Biochemist: How does a nanobody grip loops where greasy aromatic rings sit among charged and polar side chains? The target is a leucine-rich repeat-containing protein from Ruminococcus albus.

Target sequence: MPSSLRELSAGAFANTSIKEIELPEGMTKIDDFAFAFSYQLEKVTLPDSIEEIDEGAFYSCPKLKEINVPEGLKKIRSNAFVKSGLSDEQKQAFFDKAEEVK

Starting nanobody: QVKLEESGGGLVQAGRSLRLSCAASEHTSSIWEMGWFRQAPGKERESVAVILRRGGIASYADSVKGRFTISRDNAKKTLYLQMNSLKPEDTAVYYCAAITGGSDDFDSWGQGTQVTVSS

This is the structural model for those sequences.
């Protein structure tokens, strides 16, 4: 039983109308397209246990302006924030912290 | 660029259904996002539905939610739009579109197929 692996499933919050979410401590992975098309999402708080942010995890979140870089981040897909509201500087902070995977 | 060819348009009575298809010239697994757009006479082209390359994750215009279903079959290189409960307001030219690598915007477009819904 991989009880130490906690993932937000692929597409789990796709098309959500939520404006803000805080993911629980112990979560390690944000899977493919987890928040895709979440047009109202403005703020995401990531626990430091997050190690991976996968393909298009925040794809097309145009209002997303506030998100922290988790201290435990190891890998992030280069396309995680395509069409997001994040600035280039905000995106770069993730890529500076973790291995950018194409 | 990818070549996109729409088919399945036509004249249909309100309340009926129509299925559009869009054949892509290249492997669709590399196509980030595909979608259907429409343009009615005198109006701007609008997004109808978009779908990501995996997971079946799609987004719909409010005016078509619950009536239209977008799907894609990457093995067949084909995008579909199932249009149920058609209304005269759905009358438009429907375009298939794709975002190919390196772009935030749809950069490949089909020629369009006419859908006419009569009352």
């Amino acid at each position: 039983m991989p009880s130490s692996l906690r993932e937000l499933s692929a597409g789990a919050f796709a098309n959500t109308s939520i404006k803000e979410i805080e993911l629980p401590e112990g979560m390690t992975k944000i899977d493919d397209f987890a928040f895709a098309f979440s047009y109202q999402l403005e703020k995401v708080t990531l626990p430091d246990s997050i190690e991976e942010i996968d393909e298009g995890a925040f794809y097309s979140c145009p209002k997303l302006k506030e998100i922290n870089v988790p201290e435990g981040l190891k890998k992030i897909r280069s396309n995680a924030f395509v069409k997001s509201g994040l600035s280039d500087e905000q995106k770069q902070a993730f890529f500076d912290k973790a291995e950018e995977v194409k | 660029q990818v070549k996109l060819e729409e088919s399945g348009g036509g004249l249909v009575q309100a309340g009926r259904s129509l299925r559009l298809s869009c054949a892509a010239s290249e492997h669709t697994s590399s196509i980030w996002e595909m979608g259907w757009f429409r343009q009615a006479p005198g109006k701007e082209r609008e997004s109808v539905a978009v779908i990501l390359r995996r997971g079946g994750i799609a987004s719909y215009a409010d005016s078509v939610k619950g009536r239209f279903t977008i799907s894609r079959d990457n093995a067949k290189k084909t995008l579909y739009l199932q249009m149920n409960s058609l209304k005269p307001e759905d009358t438009a030219v429907y375009y298939c579109a794709a975002i190919t690598g390196g772009s935030d915007d749809f950069d490949s477009w089909g020629q369009g197929t006419q859908v006419t819904v009569s009352s």

Structural biologist: Every structure and outcome here is computed, not measured. Numbering runs sequentially along each chain rather than by an antibody scheme, and mutations are always the binder's.

Biochemist: The first step combines Glu33Lys in CDR1 with Leu52Ile and Ile57Val in CDR2. Glu33 contacts target Phe37 and Tyr59 and pairs with its Lys83; the other two rest on target Phe33 and Phe37. Harmful or helpful?

Structural biologist: Very harmful, by prediction, with no reliable pose. Charge reversal beside target Lys83 is a plausible cause, but is not isolated.

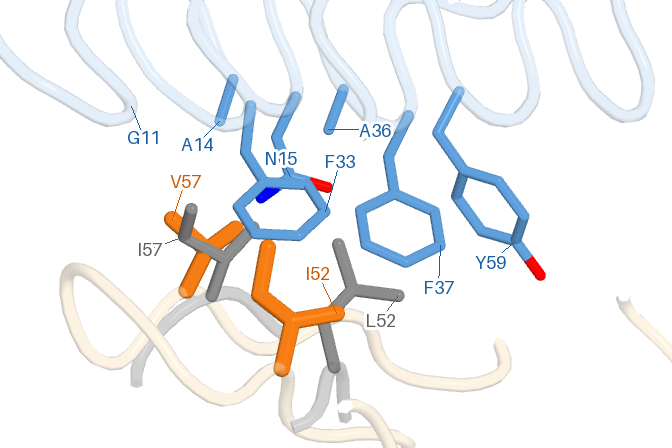
Ile57Val and Leu52Ile near target Phe33 and Phe37, with old side chains gray, new ones orange and target residues blue. Only one of the repeated predictions is pictured each time, with dashes for its possible hydrogen bonds; the description keeps to bonds found in a majority of the models.

Biochemist: What consequence do Arg54Leu, Ile57Leu and Ser59Val have? In CDR2, Arg54 pairs with target Asp32 and Glu55, Ile57 covers the target's phenylalanines, and Ser59 hydrogen-bonds to target Tyr39.

Structural biologist: Predicted binding becomes far weaker, and no convincing complex emerges. Losing salt bridges and a hydroxyl together may contribute.

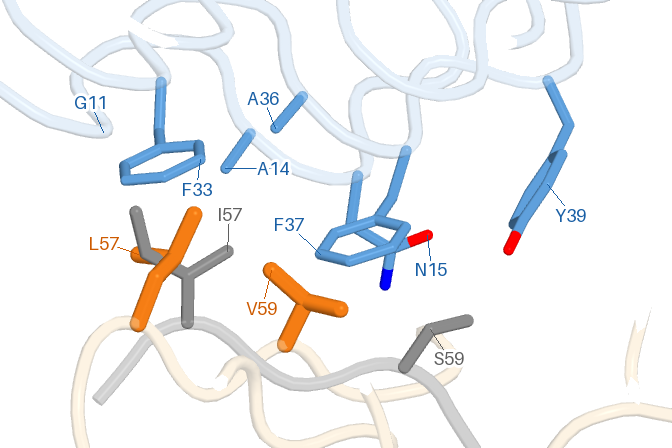
Ile57Leu and Ser59Val near target Phe37 and Tyr39.

Biochemist: Is Leu52Lys with Ile57His and Asp104Asn an upgrade or a downgrade? Leu52 and Ile57 share those phenylalanines; Asp104 in CDR3 grazes target Val82 and Lys83.

Structural biologist: A large predicted downgrade, with placement uncertain. Burying lysine's charge against the rings is probably costly.

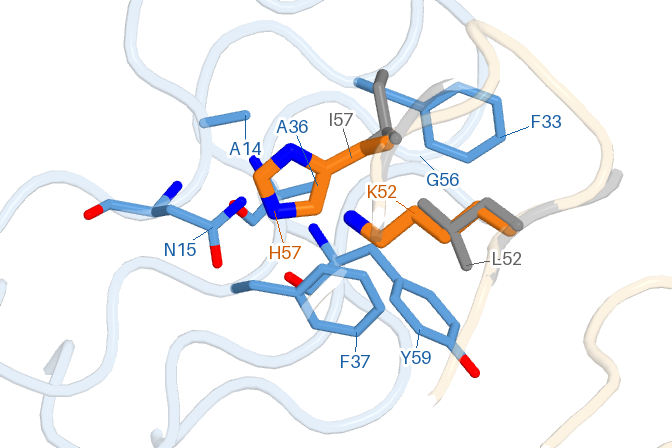
Leu52Lys and Ile57His, overlaid on the earlier pose, near target Phe33 and Phe37.

Biochemist: Do Leu52Ile, Gly55Arg and Gly102Leu make association less stable? Leu52 touches target Phe33, Phe37 and Tyr59; the glycines, in CDR2 and CDR3, have no steady partner.

Structural biologist: No, modelled association becomes more stable, making this the incumbent, the design we build on. Ile52 keeps those rings, Arg55 lies against target Phe33 and pairs with its Asp32, and Leu102 meets target Asn79. Binder Ser59 gains a hydrogen bond to target Asn15, while binder Arg53 loses its salt bridge. Filling vacant space may explain the gain.

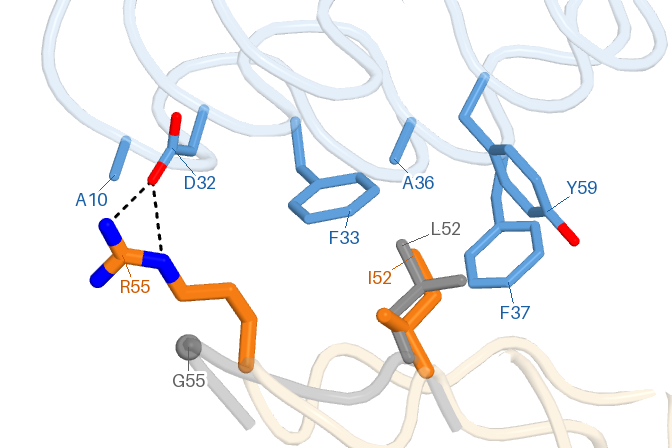
Leu52Ile and Gly55Arg near target Asp32, Phe33 and Phe37.

Biochemist: What is predicted for Trp32Lys? This CDR1 tryptophan leans on target Phe33, Glu55 and Tyr59.

Structural biologist: Complex formation is predicted to be disfavoured. Lysine finds no lasting contact and the pose shifts, suggesting that a flexible chain cannot replace the broad ring.

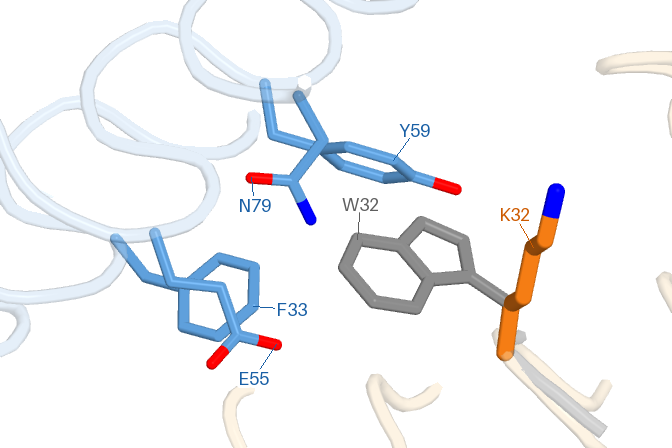
Trp32Lys near target Phe33, Glu55 and Tyr59.

Biochemist: Are Trp32Thr, Ile52Val and Ile57Phe harmful or helpful? All three existing residues touch target Phe33.

Structural biologist: Strongly harmful in the model, leaving no dependable pose. Shrinking two side chains while enlarging another probably spoils the fit around that ring.

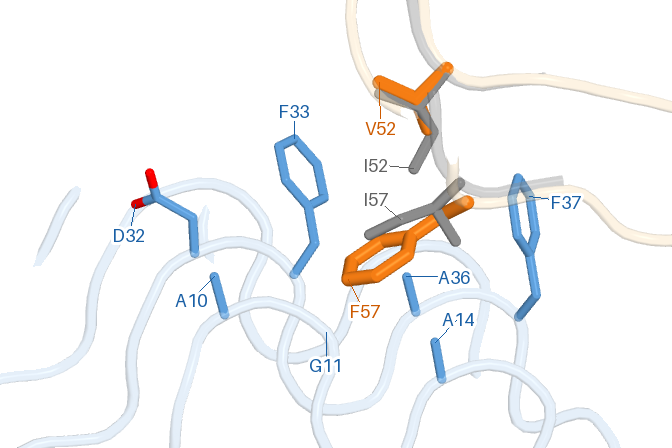
Ile57Phe and Ile52Val, overlaid on the earlier pose, near target Phe33 and Phe37.

Biochemist: What follows from Arg55Ile, Ala58Ile and Ser59Leu? Arg55 pairs with target Asp32, while Ser59 and the Ala58 backbone hydrogen-bond to target Asn15.

Structural biologist: Binding is expected to become far weaker. Without a trustworthy structure, lost polar contacts and crowding at binder position 59 are both candidates.

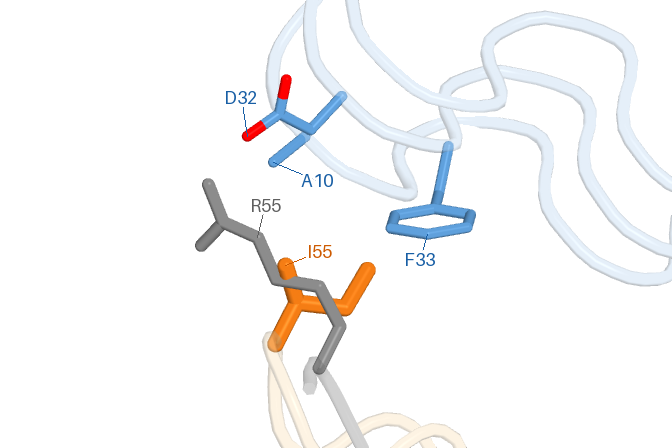
Arg55Ile near target Ala10, Asp32 and Phe33.

Biochemist: Upgrade or downgrade for Ile57Leu, Thr100Lys and Ser103Thr? Ile57 covers target Phe33 and Phe37; the two CDR3 residues lack steady contacts.

Structural biologist: A predicted downgrade. Leu57 trades target Phe33 for Ala14, Lys100 stays free, and Thr103 brushes target Val82. Binder Arg55 also loses target Asp32. Leucine's different branching may displace CDR2.

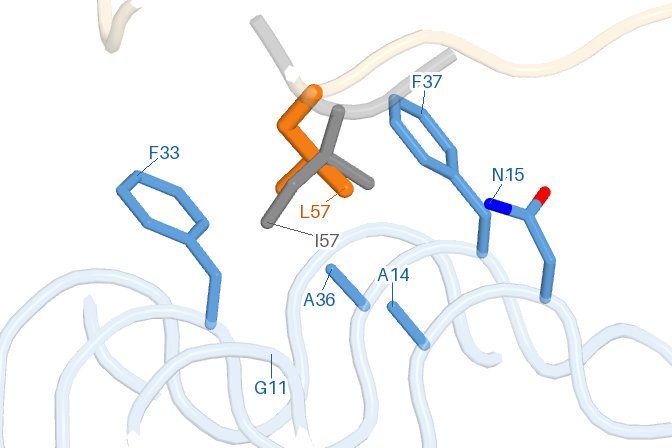
Ile57Leu near target Ala14, Phe33 and Phe37.

Biochemist: Do Ser59Gly, Gly101Glu and Phe106Trp destabilize association? Ser59 contacts target Asn15 and Phe37; in CDR3, Gly101 has no steady partner and Phe106 skims target Lys83.

Structural biologist: No, computed stability rises, and this becomes the incumbent. The new residues hardly touch the target. However, binder framework residues Tyr60 and Lys65 now hydrogen-bond to target Asn15, and Lys65 also to target Ser17. Binder Glu33 loses its salt bridge and Ala58 its hydrogen bond. Perhaps glycine lets the framework settle closer.

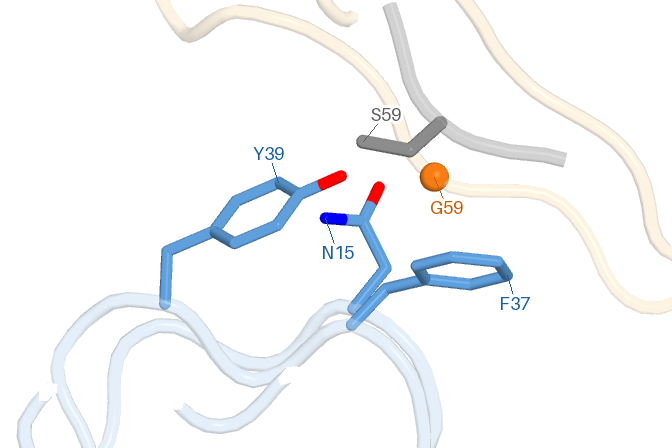
Ser59Gly near target Asn15, Phe37 and Tyr39.

Biochemist: What is the forecast for Ile57Leu with Gly59Tyr? Ile57 sits on the phenylalanines; Gly59 just reaches target Asn15, Phe37 and Tyr39.

Structural biologist: Complex formation is predicted to be strongly disfavoured, with no settled pose. Tyrosine may obstruct that close approach, though leucine is also suspect.

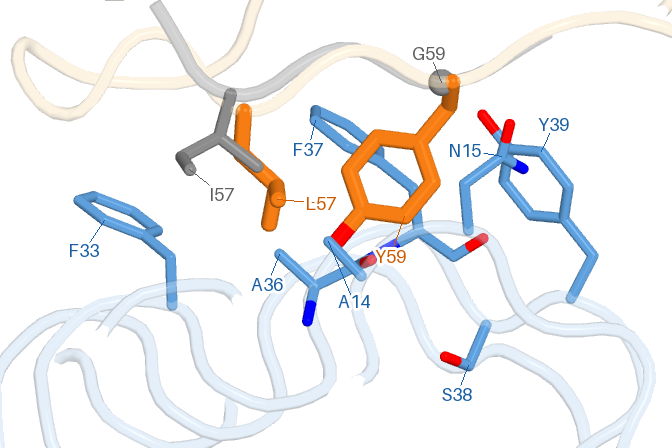
Ile57Leu and Gly59Tyr, overlaid on the earlier pose, near target Phe37 and Tyr39.

Biochemist: Is Ala58Ile alone harmful or helpful? The alanine lightly touches target Asn15 and Phe37.

Structural biologist: Helpful, by prediction, so it joins the incumbent. Isoleucine touches them just as lightly, while binder Arg55 gains target Ala10. These contacts do not clearly explain the improvement.

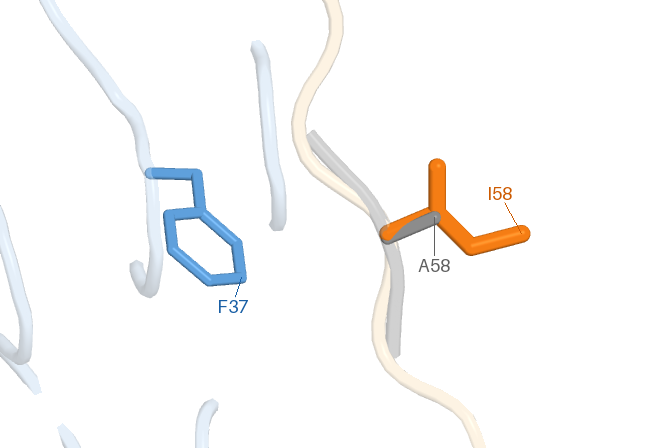
Ala58Ile near target Phe37.

Biochemist: What consequence do Arg55Val and Asp104Tyr have? Arg55 contacts target Ala10, Asp32 and Phe33; Asp104 grazes target Lys83.

Structural biologist: Predicted binding becomes stronger, and both are kept. Val55 retains only target Phe33, and binder positions 54 and 55 both lose salt bridges to target Asp32. Tyr104 lies against target Tyr59 and Val82, hydrogen-bonds to its Asn79 and makes a backbone hydrogen bond with its Lys83. That new foothold probably outweighs the losses.

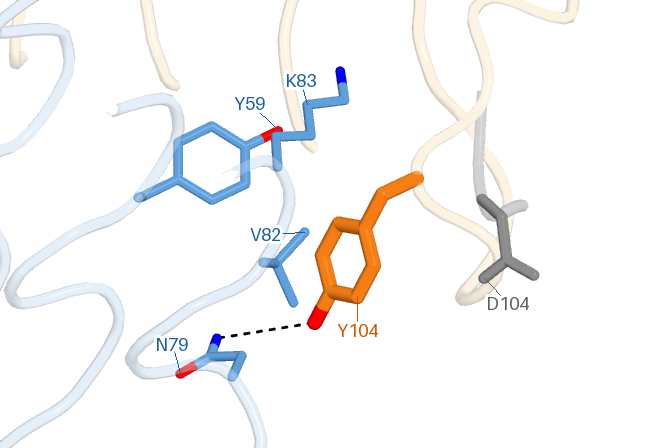
Asp104Tyr near target Tyr59, Asn79, Val82 and Lys83.

Biochemist: Does Val55Glu make association less stable? The valine rests on target Phe33.

Structural biologist: Yes, far less stable in the model, with no credible pose. Repulsion from target Asp32 and Glu55 is a likely reason.

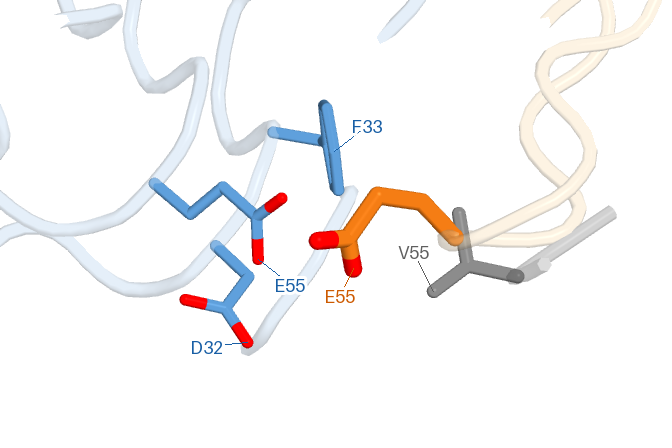
Val55Glu, overlaid on the earlier pose, near target Asp32, Phe33 and Glu55.

Biochemist: Are Ile52Val, Arg54Tyr and Ile99Leu an upgrade or a downgrade? Ile52 meets the aromatic cluster, Arg54 pairs with target Glu55, and Ile99 in CDR3 skims target Tyr59 and Lys83.

Structural biologist: A steep predicted downgrade, with the pose unresolved. Thinner packing and a lost salt bridge could both matter.

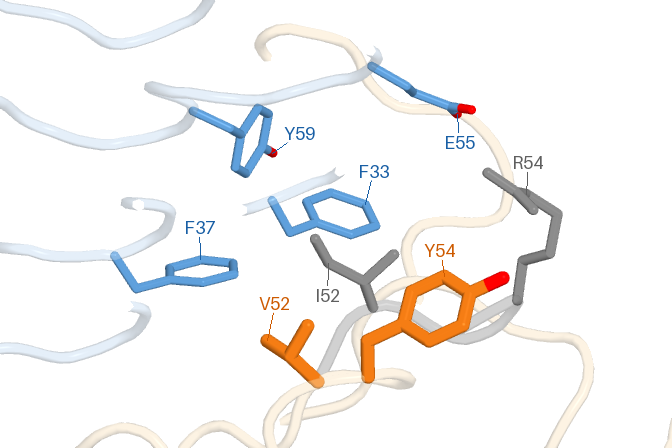
Ile52Val and Arg54Tyr near target Phe33, Glu55 and Tyr59.

Biochemist: What is predicted for Val55Leu with Ile57Asp? Both existing residues touch target Phe33, and Ile57 also touches target Phe37.

Structural biologist: Complex formation is predicted to be heavily disfavoured, without a reliable arrangement. Stripping water from aspartate to place it against the rings is probably expensive.

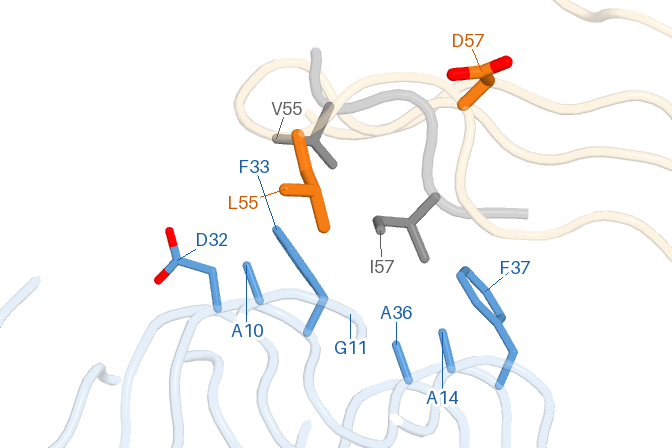
Ile57Asp and Val55Leu near target Asp32, Phe33 and Phe37.

Biochemist: Is Ile57Thr, against those same two rings, harmful or helpful?

Structural biologist: Neither; this step is predicted to be roughly neutral, so the incumbent stays. Threonine keeps both rings, and binder Arg54 regains its salt bridge to target Asp32. Sharing isoleucine's beta-branched shape may preserve the fit.

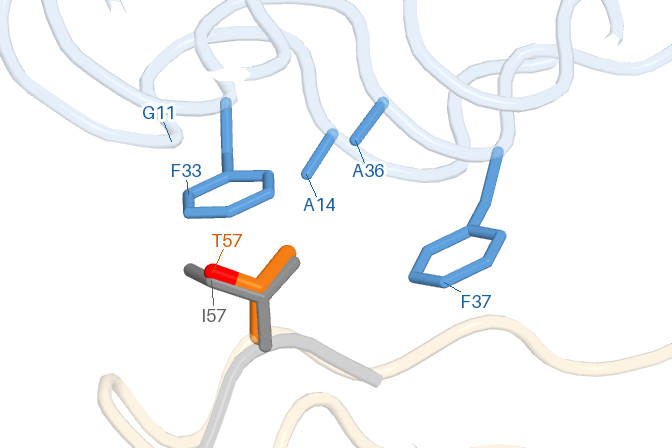
Ile57Thr near target Phe33 and Phe37.

Biochemist: Which design is best overall?

Structural biologist: The one carrying Leu52Ile, Gly55Val, Ala58Ile, Ser59Gly, Gly101Glu, Gly102Leu, Asp104Tyr and Phe106Trp. Its predicted binding is far better than the start's, with a confidently modelled interface.

Final sequence: QVKLEESGGGLVQAGRSLRLSCAASEHTSSIWEMGWFRQAPGKERESVAVIIRRVGIIGYADSVKGRFTISRDNAKKTLYLQMNSLKPEDTAVYYCAAITELSYDWDSWGQGTQVTVSS

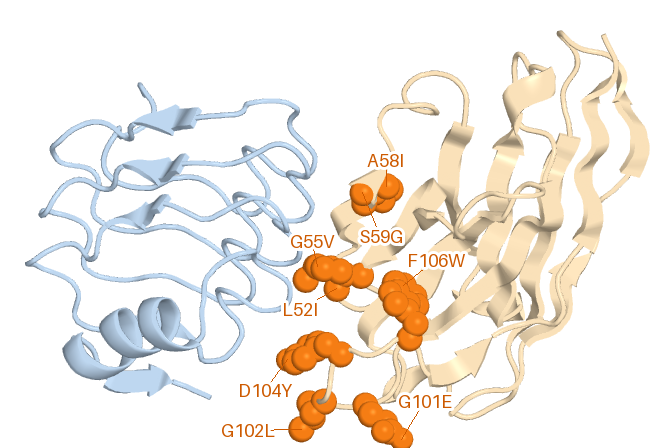
The whole final complex, target pale blue and binder pale orange, with side chains that differ from the start as orange spheres.

Biochemist: So what does this target want from a binder?

Structural biologist: The predictions favour covering target Phe33, Phe37 and Tyr59 with closely fitting side chains: tryptophan at binder position 32, isoleucine at 52, valine at 55, isoleucine or threonine at 57, and tyrosine at 104. Around them, binder Glu33 hydrogen-bonds to target Tyr59, binder Arg54 pairs with target Glu55, and the framework reaches target Asn15, Ser17 and Gln40, perhaps helped by glycine at binder position 59. Isoleucine is preferred to alanine at 58.

In the binder, they disfavour lysine at 32 and glutamate at 55. Less certainly, because those mutations come in combinations, they also argue against charge at 52 or 57, leucine or rings at 57, and bulk at 59.